# A nanobody against the cytochrome c oxidase copper chaperone

Target, a metazoan cytochrome c oxidase copper chaperone: MGQSNEKQESSSEAQPQEGDKKLKPCCACPETKKIRDACIMENGEEACLAQINAHKDCMRKLGFKV

Binder, the starting nanobody of 119 residues: QVQLVESGGGLVQAGGTLKLSCAASGSISSFSAVAWYRQAPGKQRELVASIISDDLIEYADSVKGRFTISKDNAENTLYLRMNSLKPEDTAVYYCKAIDWIDFPLREYWGQGTQVTVSS

The two are predicted to dock like this:
């Protein structure tokens, strides 16, 4: 029972848009993910709220619970 | 659960070369971004080089042309080849990874490896 964090995210359910049946969170919204990750690497997570939110918004449009 | 362990640091004379390794306990292909940072005594940690989405590679201006970041998915290892080392490169070097799992955002850091460049 290796429990490190009891917060359960519901983002793991596969409810992609109907045009892409096998889209996983790792592969959804690659453009906003790249922008988010580049910002975080350069500036730290705290400075990248806009980019983090943009990626979340894109994921939400695809049906992910983020 | 994921651990990053740096190695390859040490003492080297100016003009020398070192190759740092960062071994991951999980699959390195599961990370959406990987990077090397460094922190000199009394200074803020700074980004040295990054690979984002396996295709965007960026370097700090201070290391461009001298350092090369790479990764080997089969060996689960991130590398930093450092050529033409200068005393200003003296720092603890850390590797960082961001997981492909987006929520919650998961960042992983290594414990660091010391690089000391003597003049």
């Amino acid at each position: 029972m290796g429990q490190s964090n009891e917060k359960q995210e519901s983002s793991s359910e596969a409810q992609p848009q109907e045009g892409d049946k096998k889209l996983k969170p790792c592969c959804a919204c690659p453009e906003t993910k790249k922008i988010r990750d580049a910002c975080i690497m350069e500036n730290g997570e705290e400075a990248c709220l806009a980019q983090i939110n943009a990626h979340k918004d894109c994921m939400r449009k695809l049906g992910f619970k983020v | 659960q994921v651990q990053l362990v740096e190695s390859g640091g040490g003492l080297v004379q100016a003009g020398g070369t070192l190759k740092l390794s960062c071994a991951a306990s999980g699959s390195i292909s599961s990370f959406s971004a990987v990077a090397w940072y460094r922190q000199a005594p009394g200074k803020q940690r700074e980004l040295v080089a990054s690979i984002i989405s396996d295709d965007l590679i960026e370097y700090a201006d201070s290391v461009k042309g001298r350092f090369t970041i790479s990764k080997d998915n089969a060996e689960n290892t991130l590398y930093l080849r450092m050529n033409s080392l200068k005393p200003e490169d003296t720092a603890v070097y850390y590797c960082k990874a961001i997981d492909w799992i987006d929520f919650p955002l998961r960042e992983y850091w290594g414990q660091g490896t010391q690089v000391t460049v003597s003049s």

The site lay mainly on the target's helices. From K33 to E45, charged side chains surrounded the nonpolar A38, I40 and M41, while I52, K56 and the loop residue V66 extended the surface. Numbering runs sequentially along each chain, without an antibody scheme.

All structures and outcomes here were predicted by a model and, though plausible, remain unverified. Each variant carried one or more swaps in the binder and was compared with the baseline, the best design up to that point.

## CDR2 and the flanking loops

The first variant combined I52->Y in CDR2 with F103->Y in CDR3 and was less likely to bind, by the model. Binder I52 had rested against target K34, D37 and A38, and F103 against target K56, M59 and V66. Both swaps added bulk and a hydroxyl, but the variant could not be placed reliably, and neither could be blamed individually.

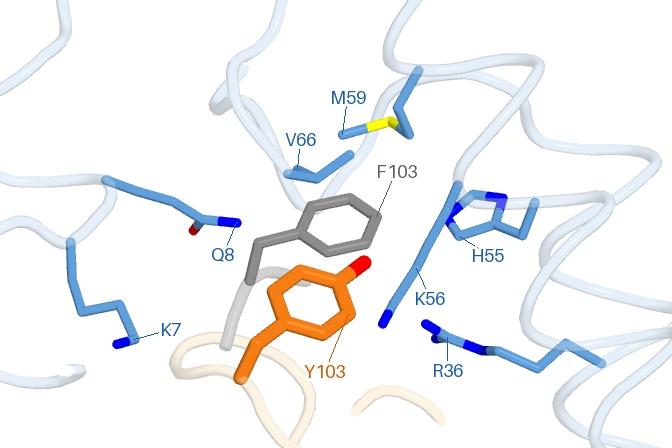
F103->Y near target K56, M59 and V66, with the old side chain gray, the new one orange and target residues blue. The close-ups each come from a single predicted structure, whose polar contacts are dashed; the text follows the consensus of the predictions, so the two can differ.

I52->Y alone also made predicted binding less likely, so this swap needed no partner to do harm. The pose was again uncertain. Isoleucine had lain against the helix at target A38, where a tyrosine ring may have lacked room.

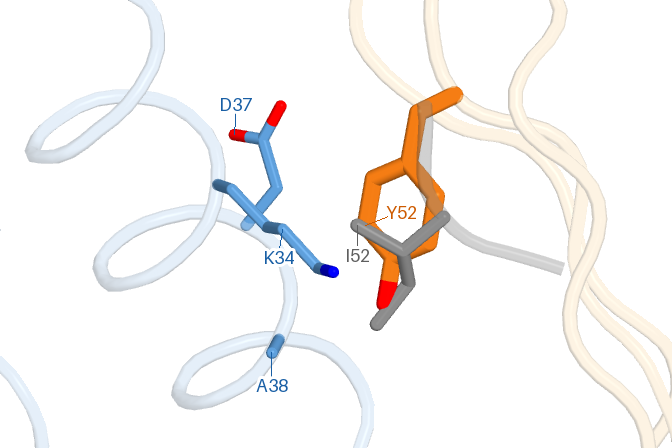
I52->Y beside target K34, D37 and A38.

With I52->W, the model found binding far less likely. No dependable arrangement replaced the isoleucine's contacts, and the greater penalty for the larger ring was consistent with a cramped space.

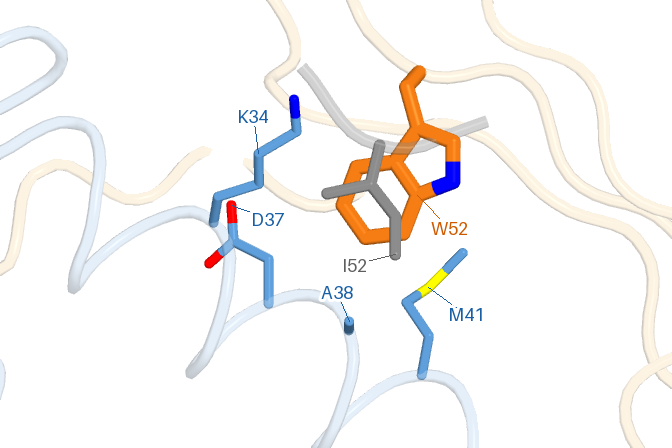
I52->W beside target K34, D37, A38 and M41.

Next door in CDR2, S53->D lowered the predicted likelihood of binding. The serine had only grazed target K34. An aspartate might have paired with that lysine, but no trustworthy pose emerged, and so faint a contact did not explain the loss.

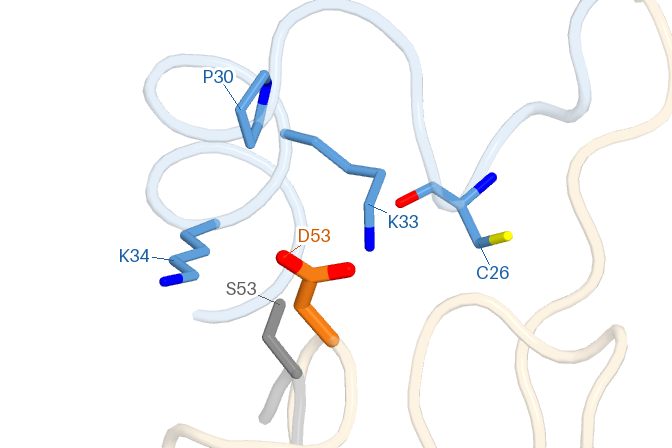
S53->D near target K33 and K34.

## CDR1 and the length of the helical face

A33->G, in CDR1, left the nanobody less likely to bind in the model. The alanine's methyl group had met target D37 and M41. Glycine removed it and may have loosened the loop, either of which could account for the unresolved pose.

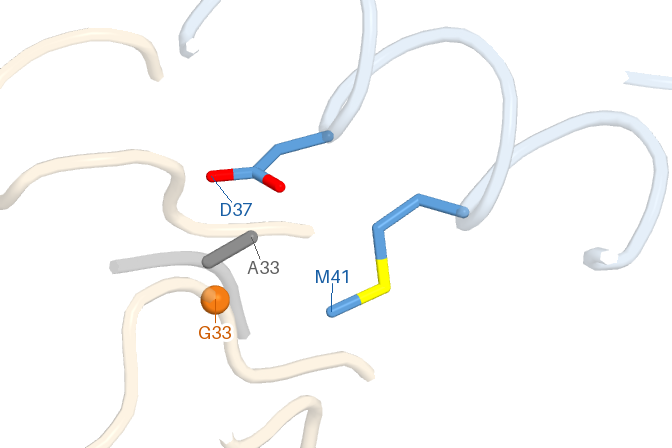
A33->G opposite target D37 and M41.

In CDR3, D102->F likewise made binding less likely by prediction. The aspartate had formed salt bridges with target K33 and R36 and a hydrogen bond to H55. The variant's placement was doubtful, perhaps because a large ring fitted poorly among these residues.

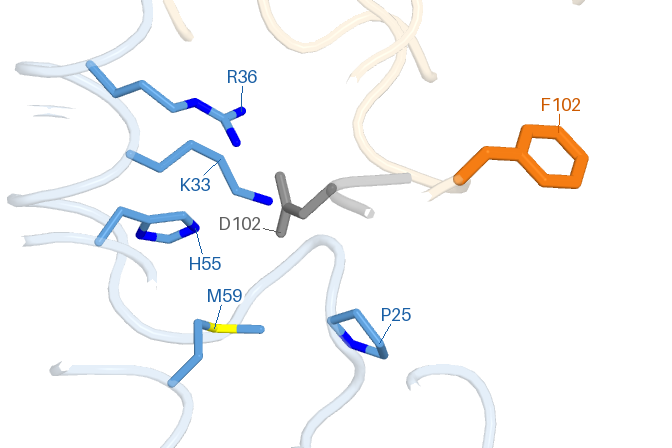
D102->F, laid onto the earlier design's pose, near target K33, R36 and H55.

A variant carrying A35->G in CDR1, I52->L and D55->L in CDR2, and L105->F in CDR3 was judged by the model less likely to bind. It gave up the binder's D55 salt bridge to target K34 and altered side chains lying against M41, A38, I40 and E45. With no firm pose, these effects could not be separated.

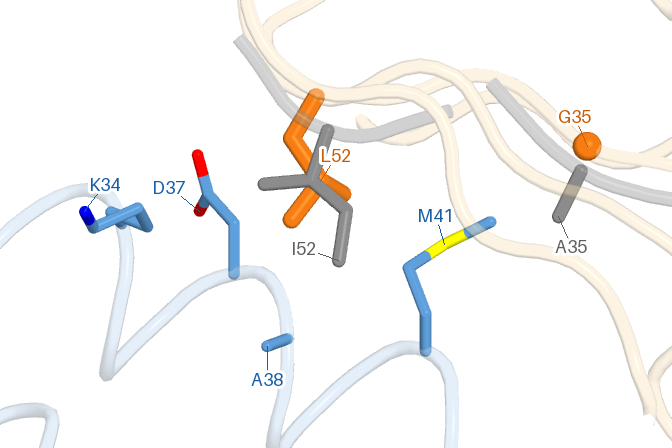
I52->L and A35->G facing target K34, D37, A38 and M41.

Combining A33->V and V34->L in CDR1 with S53->M and E58->D in CDR2 made modelled binding far less likely. Binder V34 and S53 had merely brushed the target, and E58 had no lasting contact. Valine may have crowded the alanine's place against target D37 and M41, although the pose was uncertain and no swap was isolated.

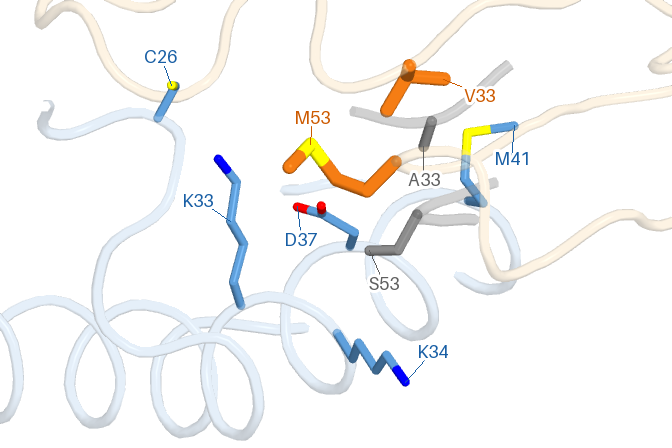
S53->M and A33->V near target K34, D37 and M41.

S53->T in CDR2, together with K96->Y, D102->E and E107->R in CDR3, gave a design less likely to bind, by the model. Binder K96 had leaned on target M41, D102 had paired with K33 and R36, and E107 had sat near the like-charged E45. Arginine could in principle have relieved that repulsion, but no reliable complex showed whether it did.

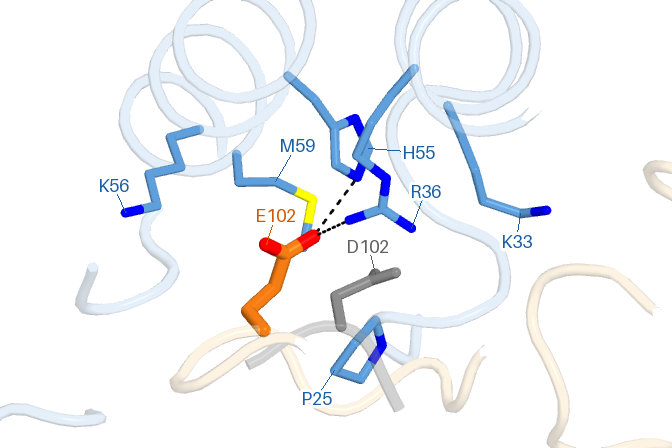
D102->E near target K33, R36 and H55.

The single CDR1 swap S32->G reduced the predicted chance of binding. Serine had hydrogen-bonded to target D37, which a glycine side chain cannot do. Losing that bond, or gaining flexibility, plausibly explained why the model could not settle on a pose.

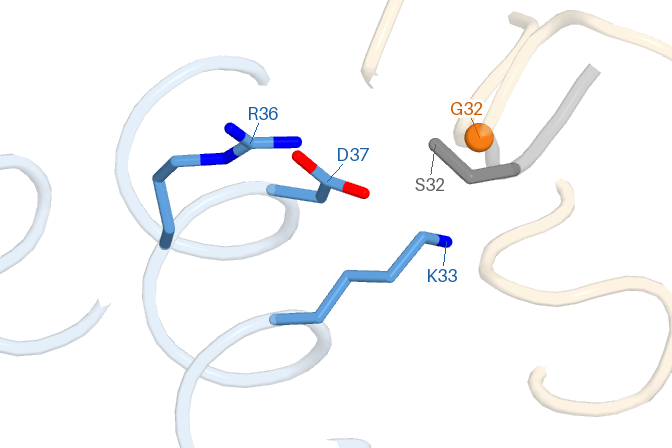
S32->G beside target K33, R36 and D37.

## CDR3 between target R36 and E45

V34->M in CDR1 and E107->Q in CDR3 together made the nanobody far more likely to bind, by the model. Methionine, like the valine, only skimmed target M41. Glutamine, however, replaced a negative charge near target E45 with an amide that hydrogen-bonded to it. Relief of repulsion was the readiest explanation, though the swaps were never tested apart. Both entered the baseline.

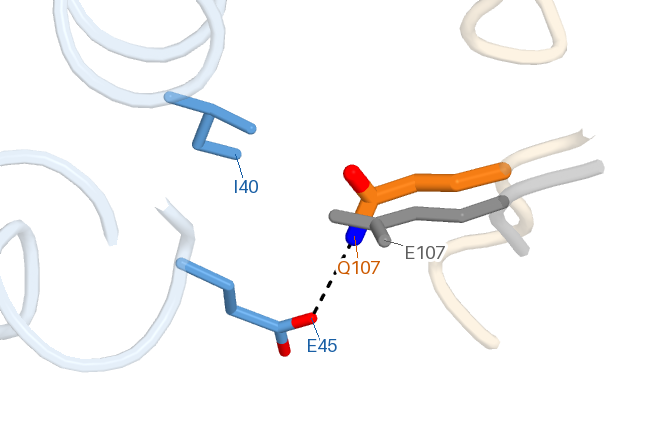
E107->Q beside target I40 and E45.

On that background, D102->P raised the predicted likelihood of binding and was carried forward. The salt bridges to target K33 and R36 gave way to nonpolar contact with P25 and M59 and a backbone hydrogen bond to R36. Binder F103 also reached target I52 and H55, and binder S53 took over from L56 against target K34. Proline may have held the loop in a favorable shape, and the salt bridges were evidently dispensable.

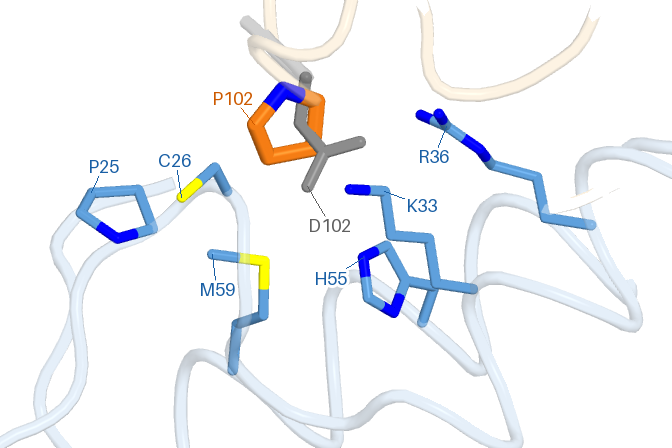
D102->P near target P25, R36 and M59.

The model rated a variant with A35->W in CDR1, S53->Q in CDR2, and P102->S and L105->E in CDR3 far less likely to bind. Tryptophan replaced a small residue against target M41, and glutamate replaced a leucine lying on I40 and the acidic E45. Crowding and repulsion were both plausible, as was loss of the proline's contacts, but the pose was too uncertain to decide.

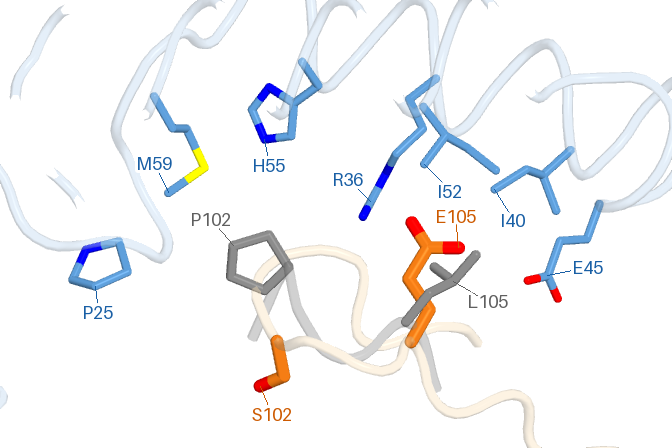
P102->S and L105->E, laid onto the earlier design's pose, near target P25, R36, I40 and E45.

The CDR3 pair I98->K and P102->E also made binding far less likely in the prediction. Binder I98 had covered target D37, I40 and M41, and the proline had met P25 and M59. Placing charges against these largely nonpolar surfaces may have been costly, though no dependable structure confirmed it.

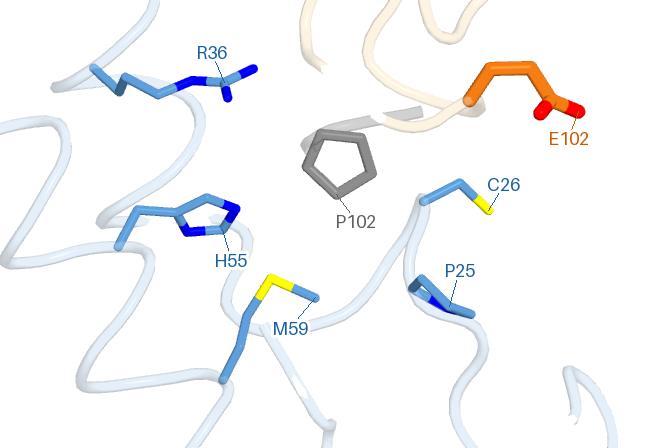
P102->E, laid onto the earlier design's pose, near target P25, R36 and M59.

The CDR3 swaps D99->E, P102->D, F103->M and P104->R produced a design more likely to bind, by the model, and it became the baseline. Binder positions 99 and 104 had no persistent target contact before or after, and the restored D102 now had none either. M103 kept the phenylalanine's contacts with target K56 and V66 but not those with I52, H55 and M59.

Elsewhere, binder W100 came to lie against target R36 and hydrogen-bond to D37. Binder A33 shifted from target D37 to M41, while A35 left M41 and I98 left I40. The gain may have come from a resettled loop that seated the tryptophan better, but no single swap could be credited.

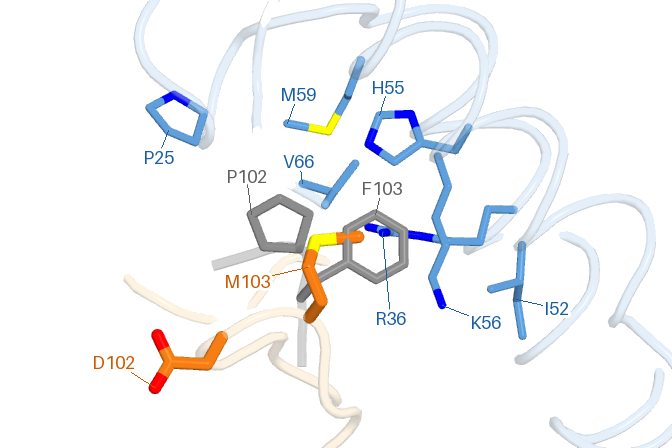
F103->M and P102->D near target R36, K56, M59 and V66.

## The contacts at target K34, I40 and V66

I52->V in CDR2 with M103->F in CDR3 was about as likely to bind as the baseline, by the model, and was not kept. Valine preserved the contacts with target K34, D37 and A38. Phenylalanine retained target V66 and exchanged K56 for M59, suggesting that either hydrophobic residue could serve there.

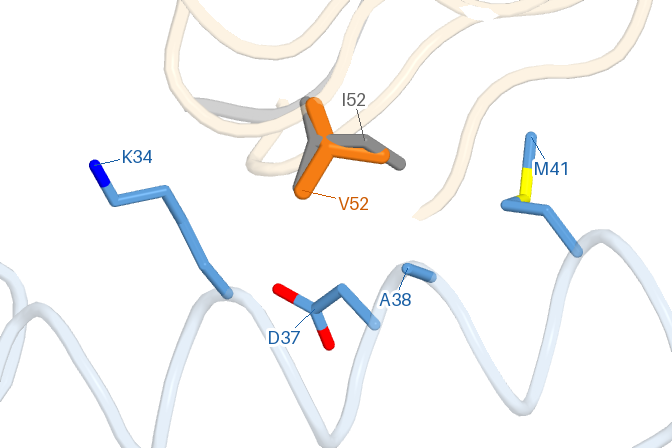
I52->V, from the paired variant, beside target K34, D37 and A38.

I52->V by itself left the predicted likelihood essentially unchanged, and the baseline stood. The smaller branched side chain met the same target residues, so isoleucine's extra carbon appeared to add little.

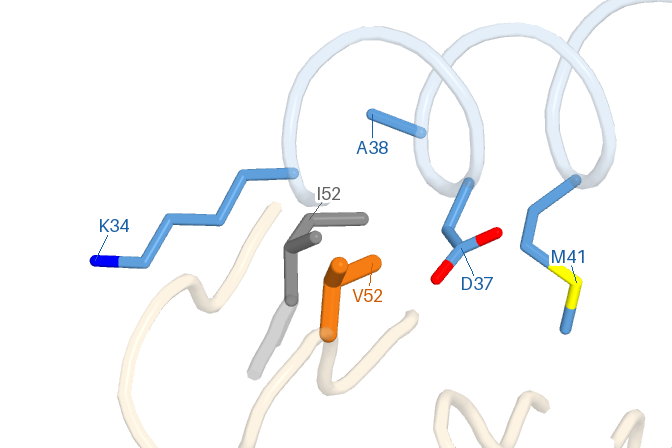
I52->V alone beside target K34, D37 and A38.

L56->T, in CDR2, made modelled binding neither more nor less likely and was not adopted. Leucine and threonine both sat at the fringe of target K34, where side-chain chemistry probably mattered little.

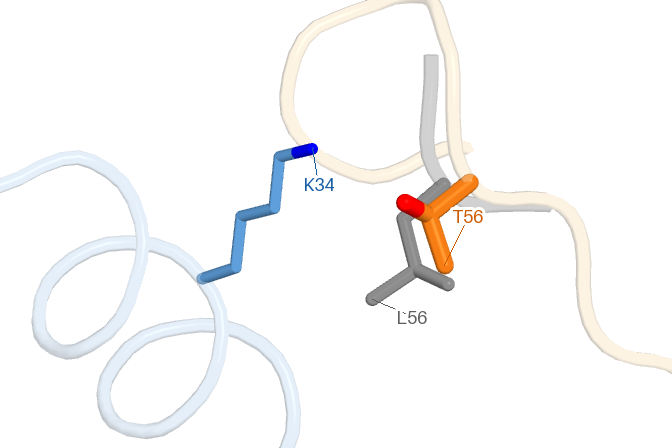
L56->T near target K34.

With W100->Q, M103->D, L105->R and Q107->R in CDR3, the nanobody was far less likely to bind, by the model, and its pose shifted. Tryptophan's contacts with target R36, I40, I52 and D37 shrank to a glutamine hydrogen bond to R36. D103 lost target K56 and scarcely reached V66. R105 left target I40 and formed a salt bridge with E45, but also approached the like-charged R36, while position 107 remained marginal. The new polar bonds apparently could not repay the lost hydrophobic contact.

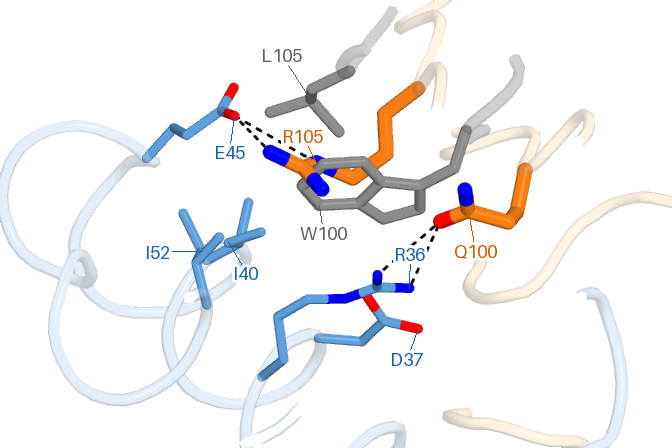
W100->Q and L105->R among target R36, D37, I40, E45 and I52.

## The resulting interface

The best design overall carried V34->M, D99->E, F103->M, P104->R and E107->Q, with position 102 back at aspartate. It was far more likely to bind than the starting nanobody, by the model, and its interface was predicted with confidence.

Final nanobody: QVQLVESGGGLVQAGGTLKLSCAASGSISSFSAMAWYRQAPGKQRELVASIISDDLIEYADSVKGRFTISKDNAENTLYLRMNSLKPEDTAVYYCKAIEWIDMRLRQYWGQGTQVTVSS

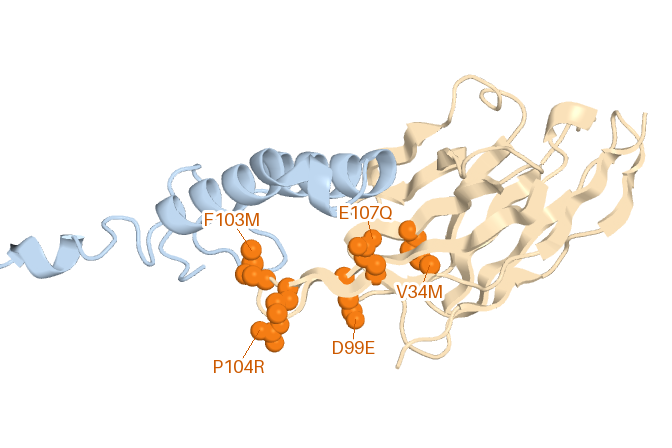
The whole final complex, with the target pale blue, the binder pale orange and side chains that differ from the start as orange spheres.

The predictions favored a nonpolar cover over target I40 and M41, supplied by binder A33, I98, W100, L105 and the aliphatic stem of K96. Binder position 52 suited a compact branched residue, isoleucine or valine, and position 103 a hydrophobic one, methionine or phenylalanine, against target V66. Polar anchors surrounded this cover: binder S32 and W100 bonded to target D37, framework Y37 to the backbone of M41, and D55 paired with K34. Framework L47 also lay against target E42. Near target E45, the predictions favored neutral glutamine at binder 107, though only tested alongside methionine at 34.

Binder position 56 tolerated threonine, and 102 needed no salt bridge. The predictions argued against aromatic rings at binder 52, phenylalanine at 102, glycine at 32 or 33, and aspartate at 53. On the weaker evidence of combined swaps, they also disfavored polar or charged replacements for the hydrophobic CDR3 residues at 98, 100, 103 and 105.